# Mutating a nanobody against a DUF4404 family protein

The surface covered by the binder was a helical face of a DUF4404 family protein from Alcaligenaceae, where leucine, threonine and tyrosine side chains lay among charged ones. The binder was a 122-residue nanobody. Nothing was tested at the bench: all structures and effects on binding were model predictions.

Target sequence: MTIVKSDGGIVDACAEQAALLSKRAHKEALSGAALDAEVAALLDGFRQQIGRSGSDVEPEDVTRKLATRLRLYADTLYDEMPEAKEVLLRLAEGVERQEA

Starting nanobody: QVQLVESGGGLVQAGGSLRLSCAASGSFFRILGMGWYRQAPGKQRELVAVIDDDGSPLYADSVEGRSTISSDNAKNTVYLQLSSLKPEDTAVYYCNAKVLFRRGSSGYDTYWGQGTQVTVSS

Predicted starting complex, target first:
Amino acid sequence: MTIVKSDGGIVDACAEQAALLSKRAHKEALSGAALDAEVAALLDGFRQQIGRSGSDVEPEDVTRKLATRLRLYADTLYDEMPEAKEVLLRLAEGVERQEA
Amino acid sequence: QVQLVESGGGLVQAGGSLRLSCAASGSFFRILGMGWYRQAPGKQRELVAVIDDDGSPLYADSVEGRSTISSDNAKNTVYLQLSSLKPEDTAVYYCNAKVLFRRGSSGYDTYWGQGTQVTVSS
């Protein structure tokens, strides 16, 4: 199953990175500490990309849109792939908390 | 409550094209995403395409390169253009919407249309 990316900026780029980790988690059955480390690194990367988005886009708006996109992917494309769905939901939750 | 009304289904020959439409109506704050699923006889329902409120599409592998999803947010309407149709595309196509009823809510509710039949003959 492949995600087809549209034109876009930071939300599209971060969502693509999330989908790549999610597909890898599904195919390789990633779990435990290795998966936790990759999720944490990706969340840190999202924070940095959102922080560099420029002055014309509010970070809170980008954060909200990214979390919505990740939950949409989990509920549609990856609904029947438990490992991928869990990764997306963890990333969405992490983004919503703004913990980075 | 939200109603989804599909249109555009029908009978078409292999190699042909169809454009499906789905209009959402009712009381809501925002539609976060709309999309299409299909269910062939004897098979489970599967995703075809979804588009979010920024217009970013997502396609299943089975229709990649042969479909285009688009939206008109002012009309709360989503369109699915199917081309190079094959007999295996025969299915009931269902519209789907992810709806937010209040600003600030963290979750959404999912609504389905009743479906429209697409039949591709050889």

Numbering ran sequentially along each chain, without an antibody scheme. At the start, the binder's Leu47, Val50 and Leu58 covered the target's Leu72, Tyr73, Thr76 and Leu77. Its CDR2 loop also met the target's Asp12, Lys65 and Arg69, while CDR1 reached Thr68 and CDR3 reached Arg71, Leu72 and Asp75. Each trial mutated the parent sequence, meaning the best design up to that point.

## Trial 1: positions 52 and 54

CDR2 received glutamate in place of Asp52 and valine in place of Asp54. These aspartates had formed salt bridges with the target's Arg69 and Lys65, respectively. With the parent sequence as the baseline, the pair sharply lowered predicted affinity.

The variant could not be placed reliably on the target. Valine removed a charge and glutamate extended one, so either may have spoiled the fit to this basic patch.

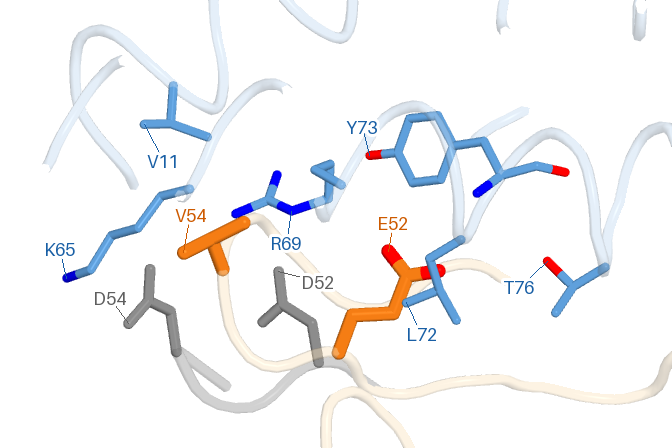
Glu52 and Val54 laid onto the parent's pose near target Lys65 and Arg69, with old side chains gray, new ones orange and target residues blue. Each close-up shows one of several predicted models, with close polar atoms joined by dashes; the text follows the consensus of the predictions, so the two can differ.

## Trial 2: positions 54 and 57

Serine went in place of Asp54, the partner of target Lys65, and threonine in place of Pro57, which had no lasting target contact. The modelled binder was rendered far less potent at binding than the parent sequence.

No dependable binding geometry emerged. Losing the charge at 54 was a plausible cause, but so was loosening CDR2 by removing its proline.

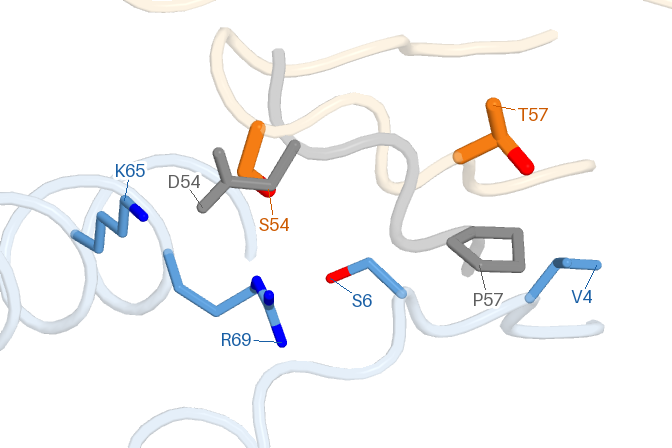
Ser54 and Thr57, with target Val4, Ser6, Lys65 and Arg69.

## Trial 3: positions 59 and 106

Leucine was put in place of both Tyr59 in CDR2 and Ser106 in CDR3, which had only grazed the target's Leu77 and Arg71, respectively. In terms of predicted binding, this was a step backward from the parent sequence.

The variant's position on the target was uncertain, and such faint original contacts did not explain the loss.

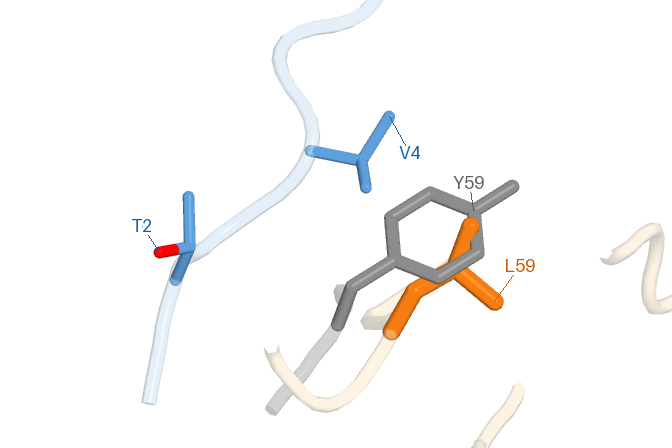
Leu59, with target Thr2 and Val4.

## Trial 4: positions 56 and 58

CDR2 took tyrosine in place of Ser56 and isoleucine in place of Leu58. The serine had hydrogen-bonded to the target's Asp12 and Arg69, and the leucine had rested on its Tyr73 and Leu77. The variant was a keeper, predicted to bind better, and became the parent sequence.

Tyr56 lay against target Arg69 and hydrogen-bonded to Tyr73, while Ile58 kept the leucine's partners. The binder's Tyr37 also gained a hydrogen bond to the backbone of target Asp75. An aromatic ring can cover an arginine as serine cannot, which may have helped, although the mutations were not separated.

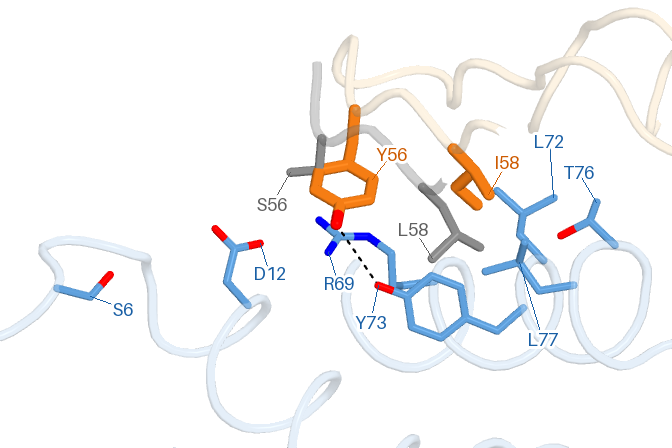
Tyr56 and Ile58, with target Asp12, Arg69, Tyr73 and Leu77.

## Trial 5: position 56

Glutamate was tried in place of Tyr56, the CDR2 contact for target Arg69 and Tyr73. Against the parent sequence, it lowered computed affinity.

Glu56 still touched Arg69, but lost the hydrogen bond to Tyr73 and sat close to the target's Asp12. Repulsion between these acids probably added to the cost of losing the ring.

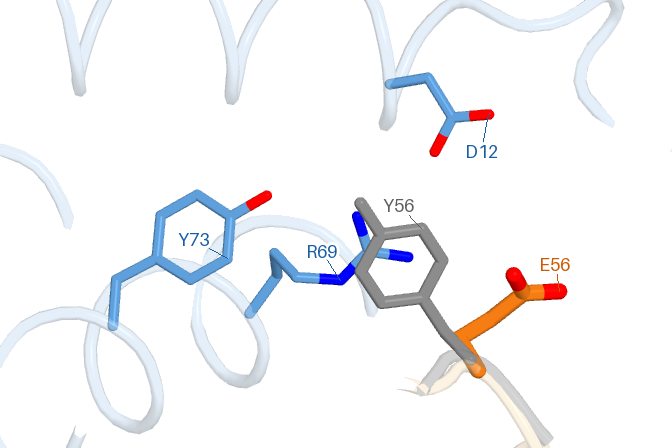
Glu56, with target Asp12, Arg69 and Tyr73.

## Trial 6: positions 53 and 56

Glutamate in place of Tyr56 was combined with tryptophan in place of Asp53, a CDR2 residue salt-bridged to target Arg64. The prediction made this binder much less potent at binding than the parent sequence.

No trustworthy complex was obtained. The drop exceeded that for Glu56 alone, suggesting a further penalty from tryptophan, through its bulk or the lost charge.

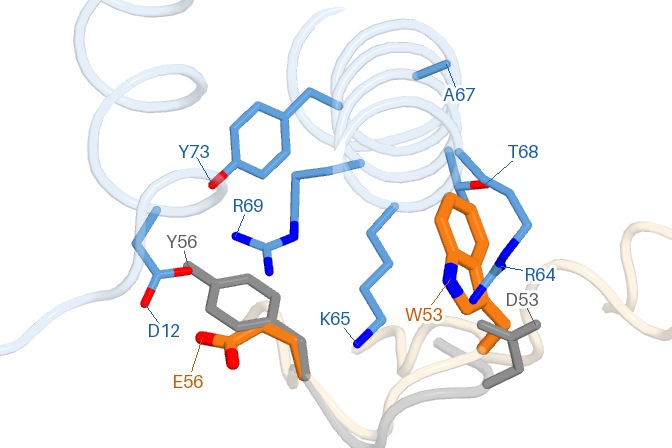
Trp53 and Glu56 laid onto the parent's pose, with target Asp12, Arg64, Arg69 and Tyr73.

## Trial 7: position 32

CDR1 received methionine in place of Leu32, which in the parent sequence only brushed the target's Thr68 and Leu72. For predicted binding, this was neither a gain nor a loss, and the parent was retained.

Met32 settled against Thr68, while the binder's Leu47 lost contact with target Leu77. Either hydrophobic side chain appeared adequate at 32.

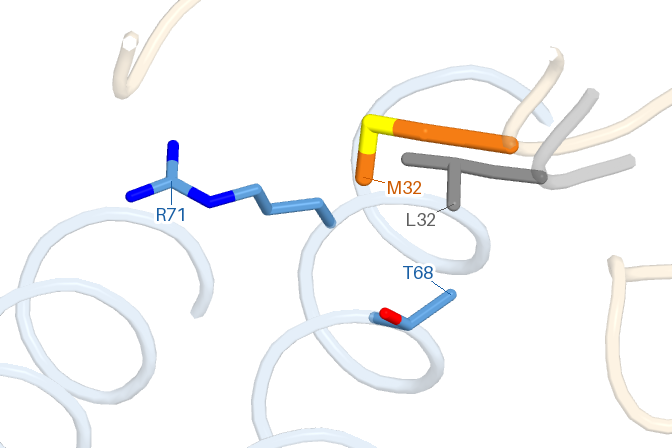
Met32, with target Thr68 and Arg71.

## Trial 8: positions 30 and 53

Asparagine went in place of Arg30 in CDR1, and alanine in place of Asp53. Both had been near target Arg64, the arginine as a like charge and the aspartate as a salt-bridge partner. The variant showed no real gain or loss in computed binding and was not kept.

Neither new residue held a target contact. The binder's Asp52 and Asp54 also lost their salt bridges, while its Leu32 and Ile58 gained contact with target Leu72. Relieved repulsion and added packing may have offset the losses. Asp53 was dispensable here, pointing to bulk as the likelier trouble with tryptophan.

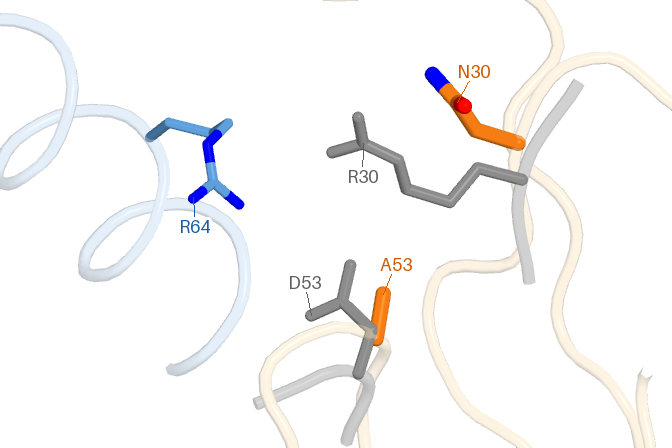
Asn30 and Ala53, with target Arg64.

## Trial 9: positions 30 and 52

The mutations were histidine in place of Arg30, near target Arg64, and phenylalanine in place of Asp52, the partner of target Arg69. Relative to the parent sequence, they reduced predicted affinity.

The binder shifted. His30 made no stable contact, and Phe52 lay against the target's Leu72, Tyr73 and Thr76. The binder's Asp54 took over the salt bridge to Arg69 but came close to target Asp12. The new hydrophobic contact apparently did not repay the rearrangement.

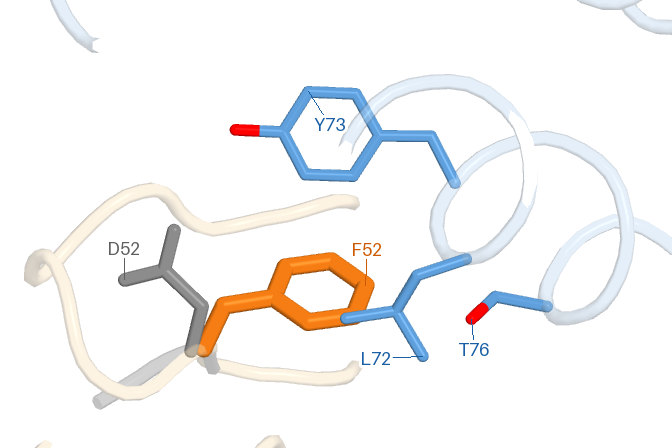
Phe52, with the old binder laid onto the new pose, near target Leu72, Tyr73 and Thr76.

## Trial 10: positions 32 and 108

Serine was put in place of both Leu32 and Tyr108. The leucine had skimmed target Thr68 and Leu72, whereas the CDR3 tyrosine had covered Arg71, Leu72 and Asp75, hydrogen-bonding to Asp75 and the Arg71 backbone. Together they left the binder less potent at binding than the parent sequence in the model.

The pose moved, with Ser32 just reaching Thr68 and Ser108 holding no contact. Removing the broad ring seemed the likelier cause, though it was not tested alone.

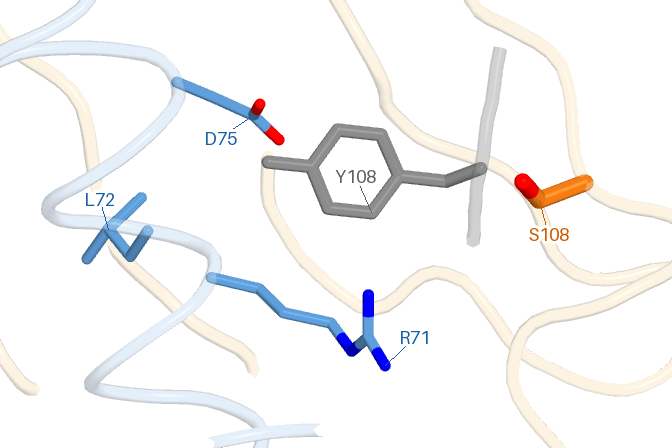
Ser108, with target Arg71, Leu72 and Asp75.

## Trial 11: position 98

CDR3 took serine in place of Lys98, which had leaned on target Leu72. In predicted binding, this was a large step backward from the parent sequence.

The binder shifted, and Ser98 made only glancing contact with target Leu72 and Thr76. Lysine's long chain probably filled space that serine could not, and its charge suited the nearby target Asp75.

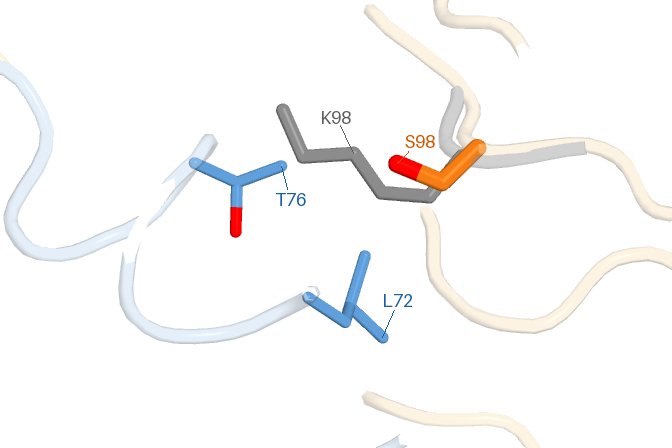
Ser98, with the old binder laid onto the new pose, near target Leu72 and Thr76.

## Trial 12: positions 107 and 108

CDR3 received arginine in place of Gly107, which had hardly reached target Arg71, and phenylalanine in place of Tyr108, which had covered Arg71, Leu72 and Asp75. This variant was kept: it was expected to bind better and became the parent sequence.

Arg107 lay along Arg71 despite their like charges and formed a salt bridge with target Glu93. Phe108 preserved the ring's packing without the hydrogen bonds. The binder's Lys98 regained a salt bridge to Asp75, and its Ser106 met target Ala67. Reaching Glu93 may have helped, but the credit belonged to the pair.

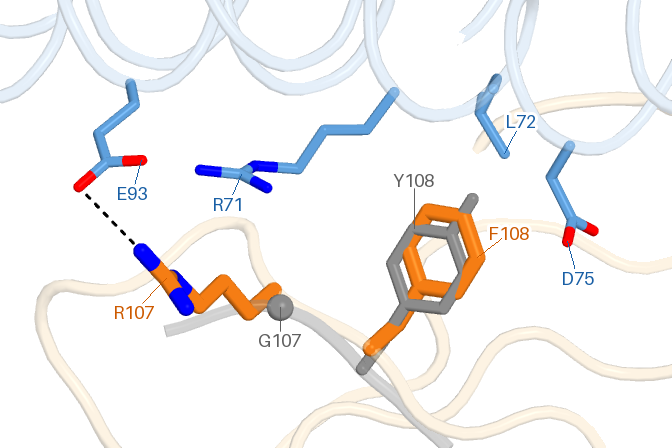
Arg107 and Phe108, with target Arg71, Leu72, Asp75 and Glu93.

## Trial 13: positions 56 and 106

Aspartate went in place of Tyr56, the contact for target Arg69 and Tyr73, and asparagine in place of Ser106. That serine now nestled against target Ala67 and Thr68 and hydrogen-bonded to Arg71 and Glu96. With the parent sequence as the baseline, modelled affinity fell.

Asp56 formed a salt bridge with Arg69, and Asn106 retained only Glu96. The binder's Asp54 and Arg107 lost their salt bridges. An acid again seemed a poor substitute at 56, although the larger residue at 106 could also have unsettled CDR3.

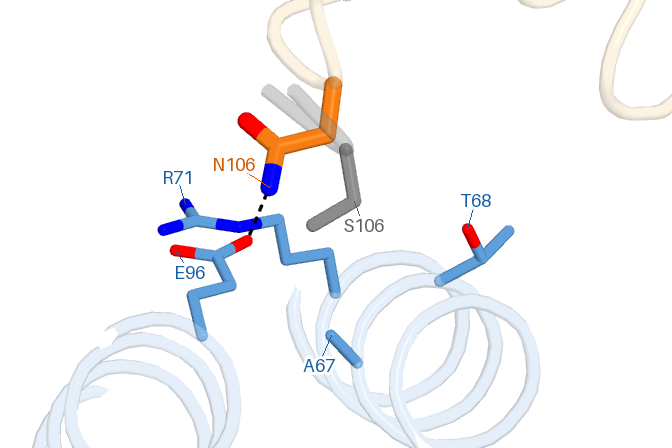
Asn106, with target Ala67, Thr68, Arg71 and Glu96.

## Trial 14: position 100

Alanine was tried in place of Leu100, a CDR3 residue without persistent target contact. It was predicted to render the binder more potent at binding than the parent sequence, and was carried forward.

Ala100 made no steady contact either, and the binder's Ser106 lost a backbone hydrogen bond to target Glu96. The contacts did not explain the gain.

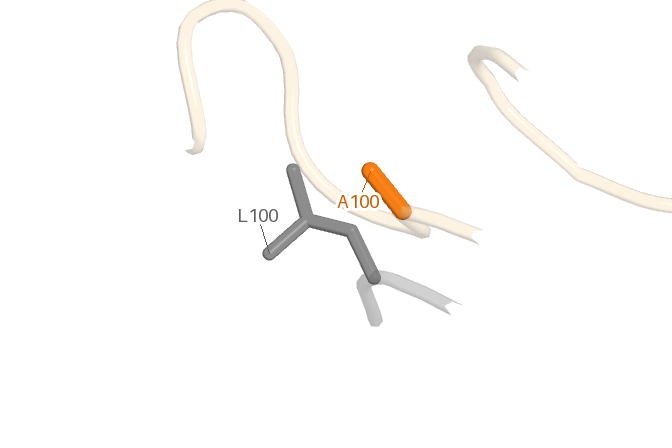
Ala100, with no target residue close enough to draw.

## Trial 15: positions 56 and 108

Tryptophan went in place of Tyr56, and glutamate in place of Phe108. The tyrosine had engaged target Arg69 and Tyr73, and the phenylalanine Arg71, Leu72 and Asp75. In computed binding, the pair was a major step backward from the parent sequence.

Trp56 touched the target's Val4, Asp12 and Arg69 but left Tyr73. Glu108 gave up the ring's packing and brought a negative charge beside Asp75. That mismatch offered the readier explanation, though tryptophan's share remained unknown.

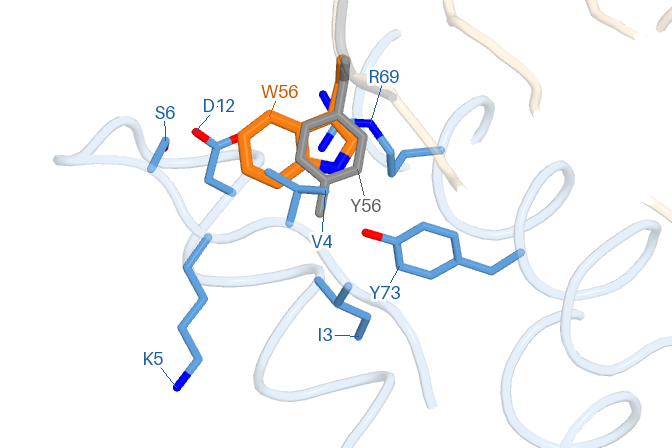
Trp56, with target Val4, Asp12, Arg69 and Tyr73.

## Trial 16: position 56

Arginine was put in place of Tyr56, which had rested against target Arg69 and Tyr73. The variant brought no appreciable predicted gain or loss, so the parent sequence stayed.

Arg56 lay against the target's Asp12 and Arg69, forming a salt bridge with the former. That attraction may have balanced repulsion from Arg69 and the lost Tyr73 contact, consistent with glutamate faring worse near Asp12.

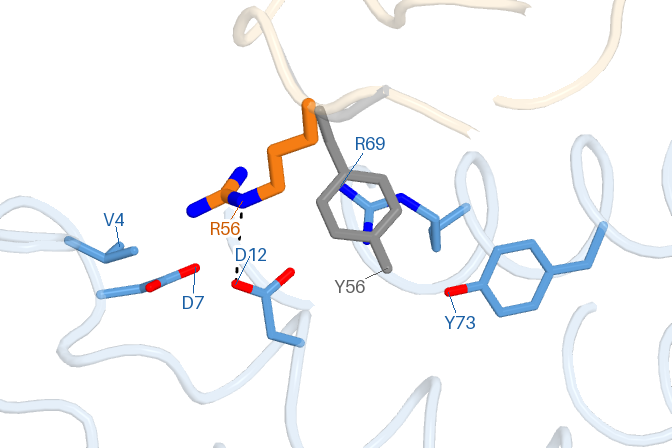
Arg56, with target Asp12, Arg69 and Tyr73.

## Trial 17: position 98

Asparagine was introduced in place of Lys98, which had contacted target Leu72 and formed a salt bridge with Asp75. Compared with the parent sequence, it lowered predicted affinity.

Asn98 kept Leu72 but lost the salt bridge, and the binder's Leu47 and Ile58 lost target Leu77. New contacts from its Gln44 to target Tyr78 and Glu80 did not compensate. As with serine, a shorter, neutral side chain seemed insufficient.

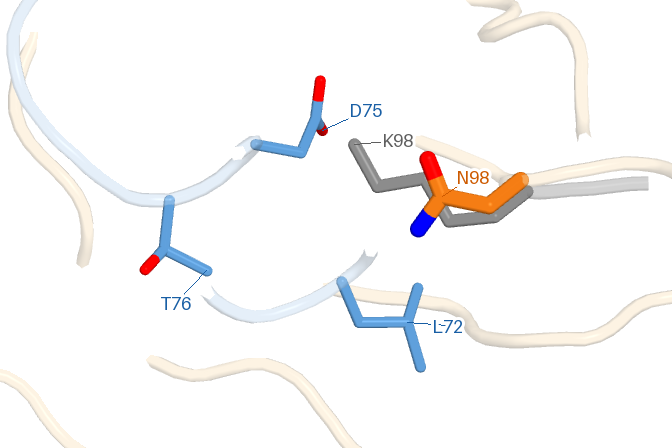
Asn98, with target Leu72, Asp75 and Thr76.

## The resulting design

The best design came from trial 14 and carried Tyr56, Ile58, Ala100, Arg107 and Phe108. Its interface was modelled with confidence, and it was predicted to bind far better than the starting nanobody.

Final nanobody: QVQLVESGGGLVQAGGSLRLSCAASGSFFRILGMGWYRQAPGKQRELVAVIDDDGYPIYADSVEGRSTISSDNAKNTVYLQLSSLKPEDTAVYYCNAKVAFRRGSSRFDTYWGQGTQVTVSS

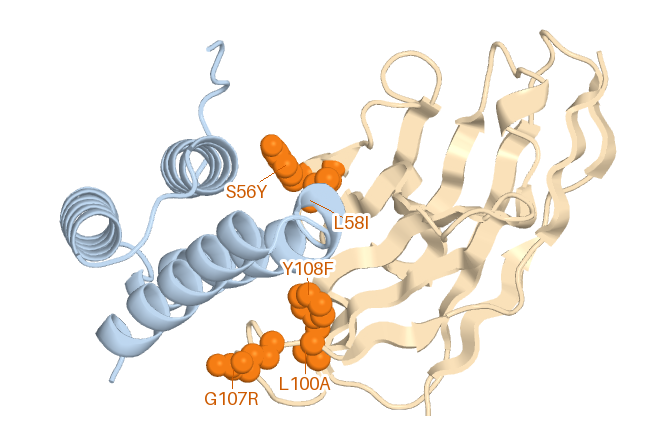
The final complex, with the target pale blue, the binder pale orange and side chains differing from the start as orange spheres.

## What the predictions favored

The predictions favored hydrophobic cover for the target's Leu72, Tyr73, Thr76 and Leu77, supplied by the binder's Leu47, Val50, Ile58 and an aromatic ring at 108. They favored a long, basic side chain at binder position 98, spanning target Leu72 and Asp75. At 56, tyrosine suited target Arg69 and Tyr73, with arginine about equal.

Around that center, the preferred designs kept Asp52 and Asp54 opposite target Arg69 and Lys65, a small serine at 106, and Arg107 reaching target Glu93. Most of these preferences rested on paired mutations. Alanine was preferred to leucine at 100 for no evident reason, and position 32 accepted leucine or methionine.

The changes to avoid, on these predictions, were an acid at binder position 56 and a short, neutral residue at 98. Paired trials also argued against bulky rings at 52 or 53, removing the charge at 54, and trading the ring at 108 for serine or an acid beside target Asp75.